# Designing a minibinder for a FadR family regulator

The target was a FadR family DNA-binding transcriptional regulator from Actinomycetes, possibly a single domain of it.

Target sequence: MNRMQPMPVPAFRQRTPKSSERLARHLANAIVDGSYAEGARLPHESDMLAQLQVGRATLREALRLLEVWGLVVIRTGPGGGPTVRRPREGEFTEQLAMMLHFQQLSLADVSDARIALEPMMARLAAERIKPEQLEVLRETIRIMSEHRDDNLVEFWRQNERFHSGVAEAADSHIISMVANALGAIGDGSSSGVAYSPRQLEDVIQAHTRVLEGIEKGDPDAAAEAMQVHLVAGRKFIGRRYPGTLNARIVWPE

Starting binder sequence: MTVEEIMRRIMDAYEDDDDAALAELARALIGALADSDDADDRELRELAERYLAMLLSGADHTDDAFRRRPMRVYFRMYQLVRRRERRQ

The two are predicted to dock like this:
Amino acid sequence: MNRMQPMPVPAFRQRTPKSSERLARHLANAIVDGSYAEGARLPHESDMLAQLQVGRATLREALRLLEVWGLVVIRTGPGGGPTVRRPREGEFTEQLAMMLHFQQLSLADVSDARIALEPMMARLAAERIKPEQLEVLRETIRIMSEHRDDNLVEFWRQNERFHSGVAEAADSHIISMVANALGAIGDGSSSGVAYSPRQLEDVIQAHTRVLEGIEKGDPDAAAEAMQVHLVAGRKFIGRRYPGTLNARIVWPE
Amino acid sequence: MTVEEIMRRIMDAYEDDDDAALAELARALIGALADSDDADDRELRELAERYLAMLLSGADHTDDAFRRRPMRVYFRMYQLVRRRERRQ
Repeated sequence: MNRMQPMPVPAFRQRTPKSSERLARHLANAIVDGSYAEGARLPHESDMLAQLQVGRATLREALRLLEVWGLVVIRTGPGGGPTVRRPREGEFTEQLAMMLHFQQLSLADVSDARIALEPMMARLAAERIKPEQLEVLRETIRIMSEHRDDNLVEFWRQNERFHSGVAEAADSHIISMVANALGAIGDGSSSGVAYSPRQLEDVIQAHTRVLEGIEKGDPDAAAEAMQVHLVAGRKFIGRRYPGTLNARIVWPE
Repeated sequence: MTVEEIMRRIMDAYEDDDDAALAELARALIGALADSDDADDRELRELAERYLAMLLSGADHTDDAFRRRPMRVYFRMYQLVRRRERRQ
């Protein structure tokens, strides 16, 4: 009596991470290519299962990867569920901070990287800045001057806006992403540093000198002013807060 | 010497890490405010007394957390003097 040859159980068809990773990349590409606009909800889970012909576990793992990548957020409430969004600089900053933390790198190391990079950004900004970007820089200095003795949270937020504005005006998206991440990490790791009234005034004057070089379209003056500013900041922290300067980069909560 | 002038000298002594000068200037500030009925001036005097006590304690300068505590007192003193200046 002929038996049908037993079909080899195909590796017992182990569900591999590759299946969910492939699905996640497929959906990520659809998001990037505009098939799912930012803010759009993904189809219901049952519809996705039917359309994609995948297992439930595979789909859930893929959606979790999309959430980790910052392409989806879970909304609660009426009409909730996975909602499309674009990755933000904040996710990059967190990943960079994690890597620096695990590699035992310090605020000193971040400061040295900023001193190498941001003077060149100021040089490019002096060549490329648009009038609306220049007005943003002026506004940051105005607000810092207004709040230097009553609202230091606002003061330091505008300090970050100034550096980000210079980086944006340099008109190099990749370099701007890196510079902004280093700036945010540096600011987060120095949050316990208390600046004297004289040091706050020195920061305002330093930003003013950078702005003056950019306004004149003088790349060498802008670059030098930014380098002097960042070197002075590093020296201040090293003198008054050596424990903070040499401490491992903070992993954000 | 005016309150405002004493504060400017405190700021200079602070940047020079001159604790002896800071202590003498804090005493001068306390004295300059001794007879004032103004609420801000009373707070400023109290802060100057706290600042003086911190300076005389001989605390370890290598402790970053300790440096931050004197700065909060010093910065509030600065804020009150700035408010005083704006009223003129």

All structures and binding outcomes here were predicted by computer, and none was measured.

## The middle of helix 4

Mutant 1 carried Asp19Glu and Met71Ala. Binder Asp19, in helix 2, had no lasting target contact, while Met71, in helix 4, lay against target Ala194, Tyr195 and Ser196. The predicted effect on binding was a large improvement, and this became the running best. Glu19 also stayed clear of the target, Ala71 only grazed Ala194 and Tyr241, and binder Phe75 gained contact with target Ser196. A smaller side chain may have let the helix settle against this target loop, although neither edit was tried alone.

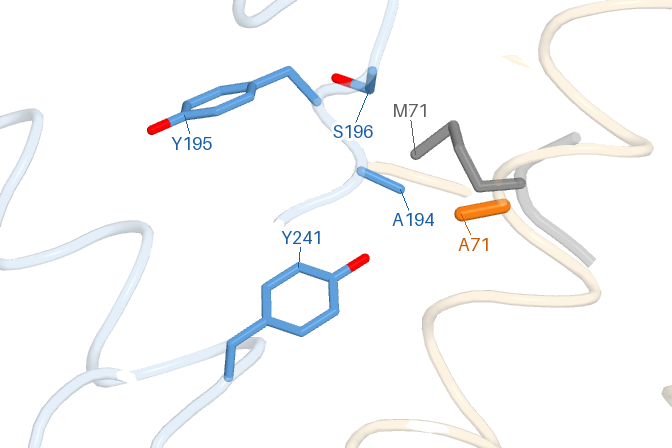
Met71Ala beside target Ala194, Tyr195, Ser196 and Tyr241, with the old side chain gray, the new one orange and the target blue. In every panel, a dashed line is a polar contact in that particular model; only those that persist from model to model count as bonds in the text.

## Contacts around target Arg240 and Ser196

Mutant 2 combined Tyr14Trp and Asp64Leu. Binder Tyr14, in helix 1, touched target Ser196 and Arg240, with a backbone hydrogen bond to the latter. Asp64, in helix 4, rested against target Tyr241 and Gly243 and hydrogen-bonded to Thr244 and the backbone of Gly243 and Thr244. Predicted association was strongly disfavored relative to the running best. No reliable pose emerged, but leucine's inability to replace the carboxylate's hydrogen bonds was one plausible cause.

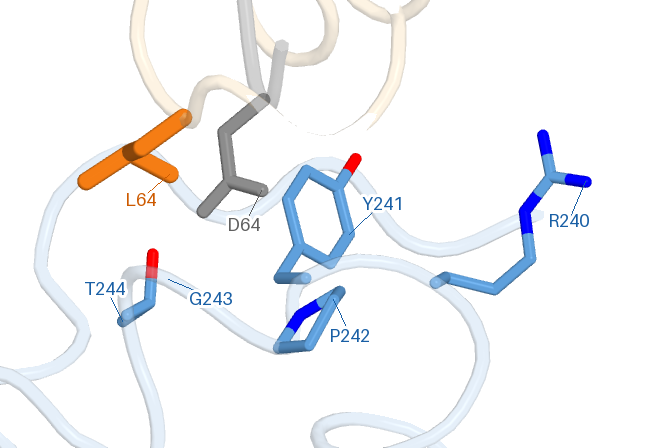
Asp64Leu beside target Arg240 through Thr244.

Mutant 3 made three edits in helix 4: Asp64Gly, Arg67Ser and Ala71Lys. Besides the Asp64 hydrogen bonds, these involved Arg67, which lay against target Arg240 and Tyr241 despite sharing the former's charge, and the lightly contacting Ala71. The computed verdict was strongly destabilizing for binding. The complex could not be modelled with confidence. Two contacting side chains had been cut back and a long one restored at position 71, any of which could have mattered.

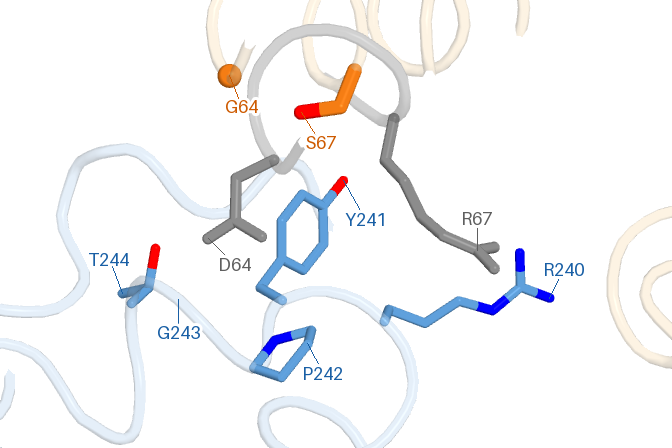
Asp64Gly and Arg67Ser, overlaid on the earlier design's pose, near target Arg240 through Thr244.

Mutant 4 paired Tyr14Phe with Asp64Met, revisiting the residues on either side of target Arg240 and Tyr241. The expected effect on binding, judged against the running best, was a large reduction. The pose was again uncertain. Phenylalanine kept the ring and lost only a hydroxyl, so exchanging a carboxylate for nonpolar methionine seemed the likelier cause.

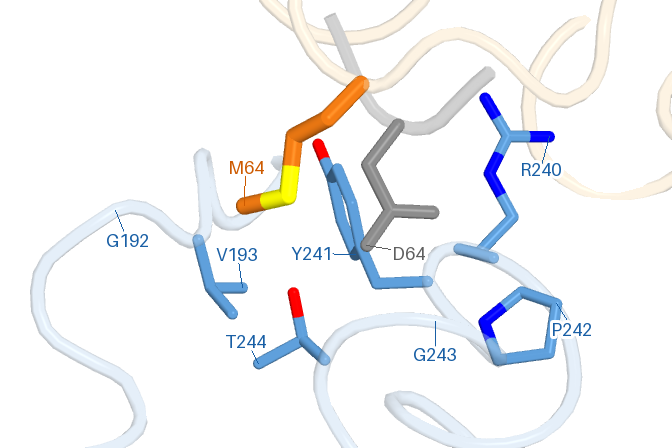
Asp64Met near target Gly192, Val193 and Arg240 through Thr244.

Mutant 5 carried Glu15Asp, Asp64Thr and Arg82Lys. Binder Glu15, in helix 1, hydrogen-bonded to target Ser196, touched Arg198 and made a backbone hydrogen bond with Arg239. Asp64 held Gly243 and Thr244, while Arg82, in helix 4, formed a salt bridge with target Asp149 near Arg148. Modelled association fell far below that of the running best, and no dependable pose was found. The edits at 15 and 82 preserved charge but altered reach and geometry, which may have mattered alongside the loss of Asp64.

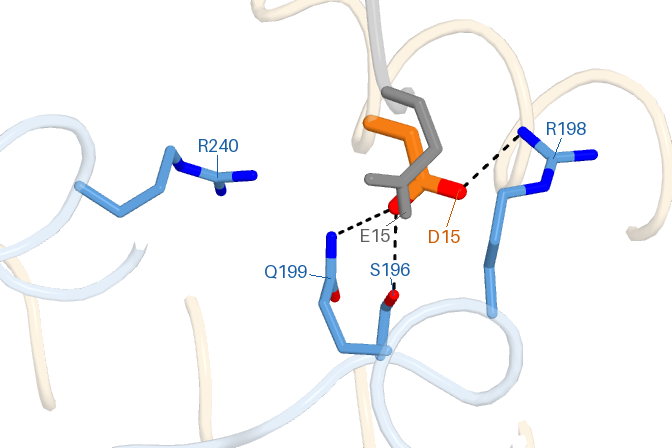
Glu15Asp near target Ser196, Arg198, Gln199 and Arg240.

Mutant 6 combined Glu15Tyr, Arg82Asn and Arg86Asn. Binder Glu15 had bonded to target Ser196, and both helix 4 arginines had paired with target Asp149. The set was predicted to be strongly destabilizing for binding. The binder's placement was unresolved, but short, neutral asparagines could not form salt bridges, and a ring at position 15 may have fitted poorly.

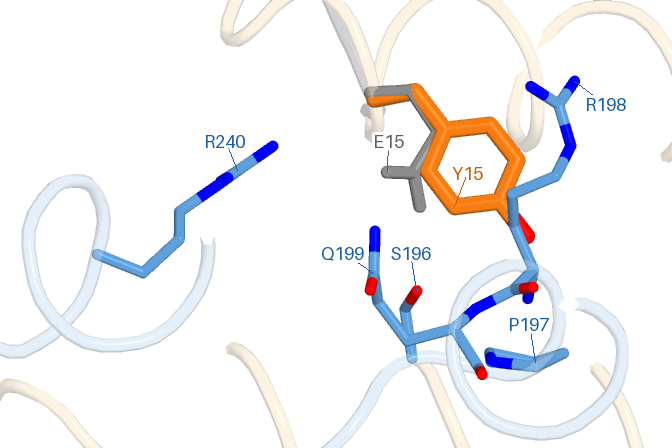
Glu15Tyr, overlaid on the earlier design's pose, near target Ser196 through Gln199 and Arg240.

Mutant 7 carried Asp64Gly and Arg67Tyr, replacing the binder's partners for target Gly243 and Thr244 and for Arg240 and Tyr241. The predicted effect was a large reduction in binding, without a trustworthy pose. Glycine offered no side-chain hydrogen bonds, and a rigid ring presumably could not stand in for flexible arginine.

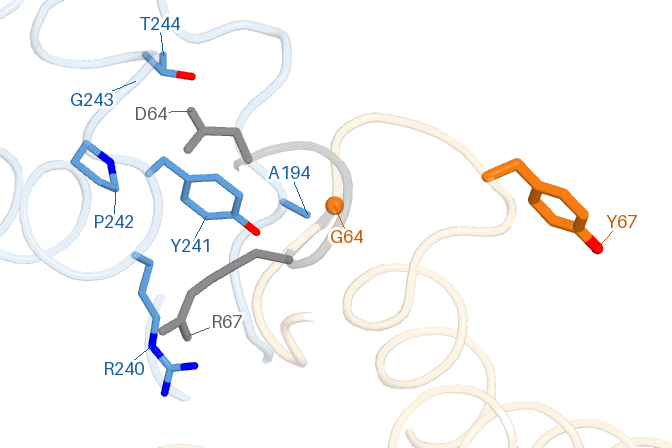
Asp64Gly and Arg67Tyr, overlaid on the earlier design's pose, near target Ala194 and Arg240 through Thr244.

## The helices behind the contact surface

Mutant 8 introduced Ala20Glu and Glu24Ala in helix 2 and Pro70Ala in helix 4. None of the old residues touched the target consistently. Predicted association was favored over the running best, and all three edits were carried forward. The new residues made no regular target contacts either, but binder Arg67 gained a hydrogen bond to the backbone of target Arg239. Proline interrupts helical hydrogen bonding, so its removal may have steadied helix 4, though the contacts did not establish which edit helped.

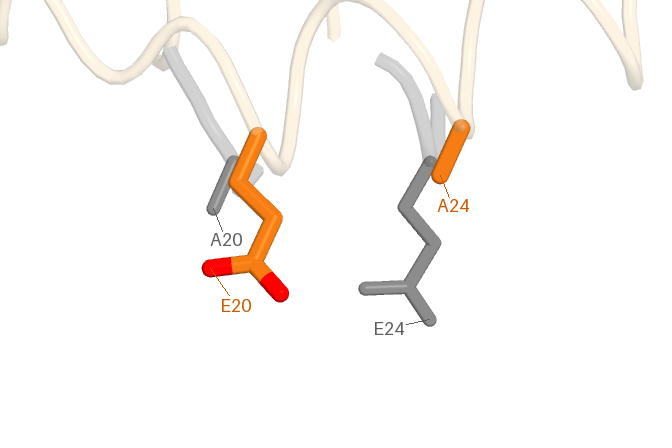
Ala20Glu and Glu24Ala, with no target residue near enough to be drawn.

## The contacting faces of helices 1 and 4

Mutant 9 paired Arg67Ala with Phe75Asn. Binder Arg67 now bonded to the backbone of target Arg239 and Arg240 and touched Tyr241. Phe75 nestled among target Asp149, Leu152, Ser196, Pro197 and Leu200. The computed verdict was strongly destabilizing for binding. Ala67 kept only the Tyr241 contact, and Asn75 exchanged the ring's packing for a hydrogen bond to the Tyr195 backbone. Binder Arg68 also lost target Gly192 and Thr244. New contacts elsewhere, including a salt bridge from binder Asp17 to target Arg239, apparently could not repay the lost bonds and nonpolar burial.

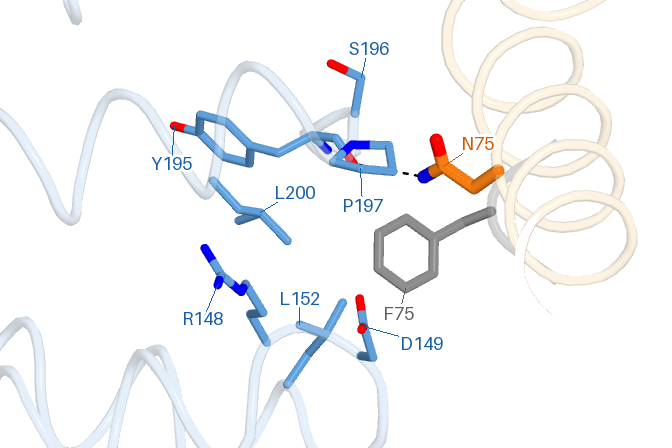
Phe75Asn among target Arg148, Asp149, Leu152, Tyr195, Ser196, Pro197 and Leu200.

Mutant 10 carried Glu15Lys, Asp64Glu and Ala71Gly. The old residues had engaged target Ser196 and Arg198, gripped Tyr241, Gly243 and Thr244, and brushed Ala194 and Tyr241, respectively. Against the running best, the expected effect was a large reduction in binding. Glu64 retained all of the aspartate's contacts. Lys15 gave up Ser196 and Arg198 for a salt bridge with target Asp202, Gly71 made no lasting contact, and binder Tyr14 lost its hydrogen bond to target Arg240. Disturbance of helix 1, or glycine loosening helix 4, therefore seemed more likely causes than the longer acid.

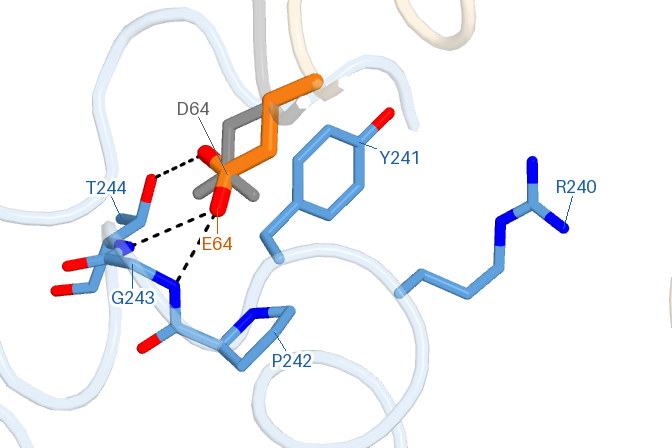
Asp64Glu beside target Arg240 through Thr244.

Mutant 11 combined Asp64Leu with Tyr78Glu. Binder Asp64 had bonded to target Gly243 and Thr244, and Tyr78, in helix 4, had covered target Asp149 and Pro197. Predicted association was heavily disfavored relative to the running best. Leu64 touched only Tyr241, while Glu78 kept Pro197 and bonded to the Arg198 backbone. The pose shifted, and binder Tyr14 and Glu15 both lost target Ser196, although Glu15 gained a salt bridge with Arg198. Weakening two separate anchors may have let the binder slide.

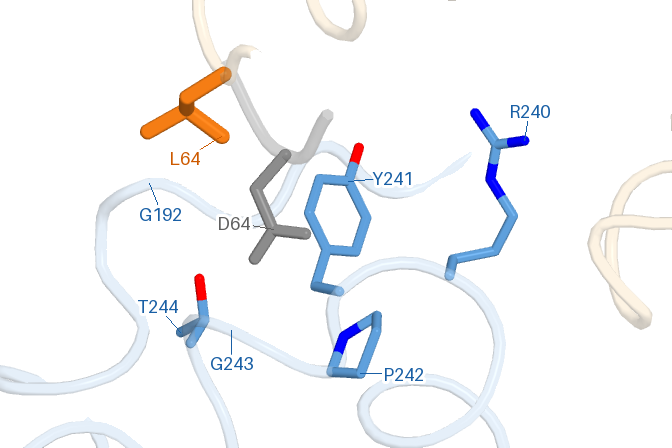
Asp64Leu near target Gly192 and Arg240 through Thr244.

Mutant 12 carried Arg67Tyr and Gln79Tyr in helix 4. The old side chains had hydrogen-bonded to the target backbone, Arg67 at Arg239 and Arg240, and Gln79 at Asp149. The pair was computed to be strongly destabilizing for binding. Tyr67 lay against Tyr241 and Tyr79 against Asp149, but neither kept those bonds. Binder Phe75, Tyr78 and Arg86 all lost contact with target Asp149, suggesting that the new ring at 79 crowded its neighbors away.

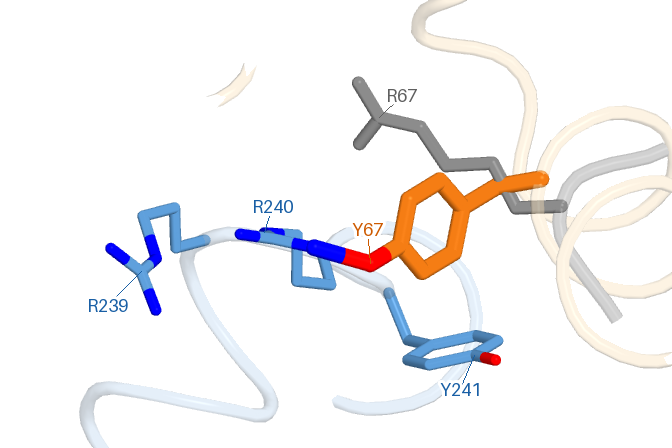
Arg67Tyr beside target Arg239, Arg240 and Tyr241.

Mutant 13 paired Met11Trp with Glu15Tyr in helix 1. Binder Met11 had only skimmed target Pro197 and Arg198, while Glu15 had engaged Ser196 and Arg198. The predicted effect on binding was a large reduction from the running best. With no convincing pose, crowding by two large rings and loss of an acid near Arg198 remained only possible explanations.

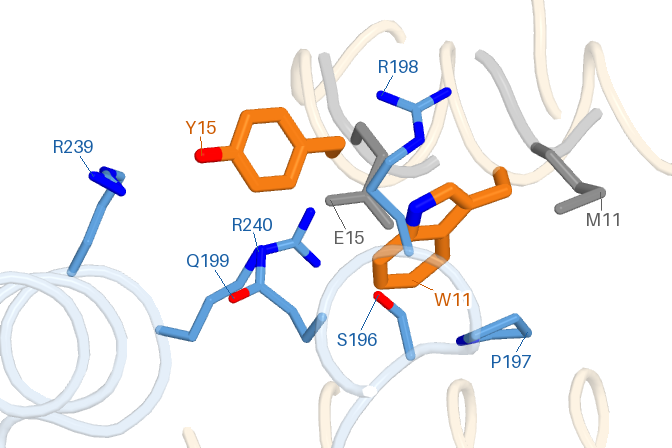
Glu15Tyr and Met11Trp, overlaid on the earlier design's pose, near target Ser196 through Gln199, Arg239 and Arg240.

Mutant 14 carried Arg67Gln, Tyr74Leu and Arg82Tyr in helix 4. Binder Arg67 had bonded to the backbone of target Arg239 and Arg240, Tyr74 had rested on Pro197, and Arg82 had paired with Asp149. Modelled association was far less favorable than for the running best, and the pose was undetermined. Reduced reach, a lost ring and a lost charge could each have contributed.

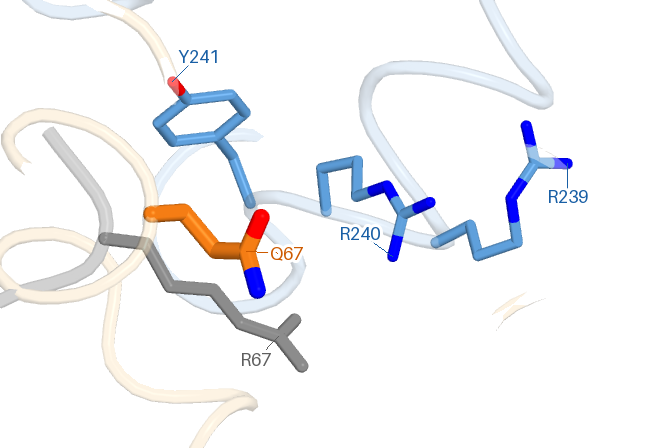
Arg67Gln beside target Arg239, Arg240 and Tyr241.

## The interface as a whole

Mutant 8 was the best design overall, carrying Asp19Glu, Ala20Glu, Glu24Ala, Pro70Ala and Met71Ala. It had a confidently modelled interface and was predicted to bind far better than the starting design.

Final binder sequence: MTVEEIMRRIMDAYEDDDEEALAALARALIGALADSDDADDRELRELAERYLAMLLSGADHTDDAFRRRAARVYFRMYQLVRRRERRQ

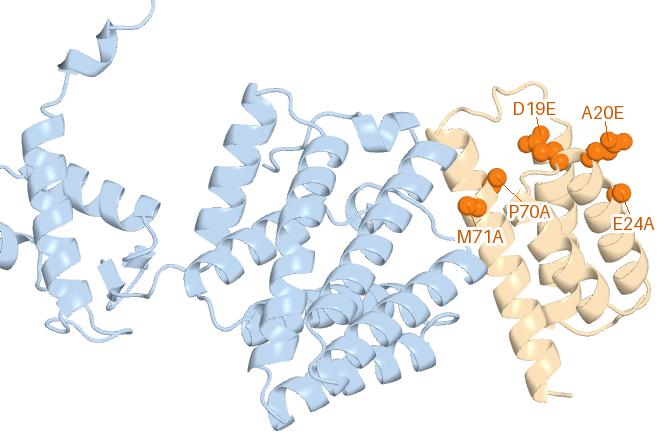
The final complex, with the target pale blue, the binder pale orange and side chains that differ from the start as orange spheres.

Because edits always came in groups, the preferences at single positions were inferences. The predictions favored an aromatic core, with binder Phe75 against target Leu152, Pro197 and Leu200, and Tyr74 and Tyr78 on Pro197. Around it, they favored binder Asp64 bonding to target Gly243 and Thr244, a long Arg67 reaching the Arg239 and Arg240 backbone, and Gln79, Arg82 and Arg86 addressing target Asp149. In helix 1, they favored keeping Tyr14 against target Arg240 and the acids Asp12 and Glu15 beside Arg198 and Ser196.

The gains came with small alanines at binder positions 70 and 71, accompanied by helix 2 edits, and left these anchors intact. The predictions disfavored combinations that removed the carboxylate at 64, shortened or reversed the acid at 15, replaced the contacting arginines or aromatic core, or put bulky rings where polar side chains had made hydrogen bonds.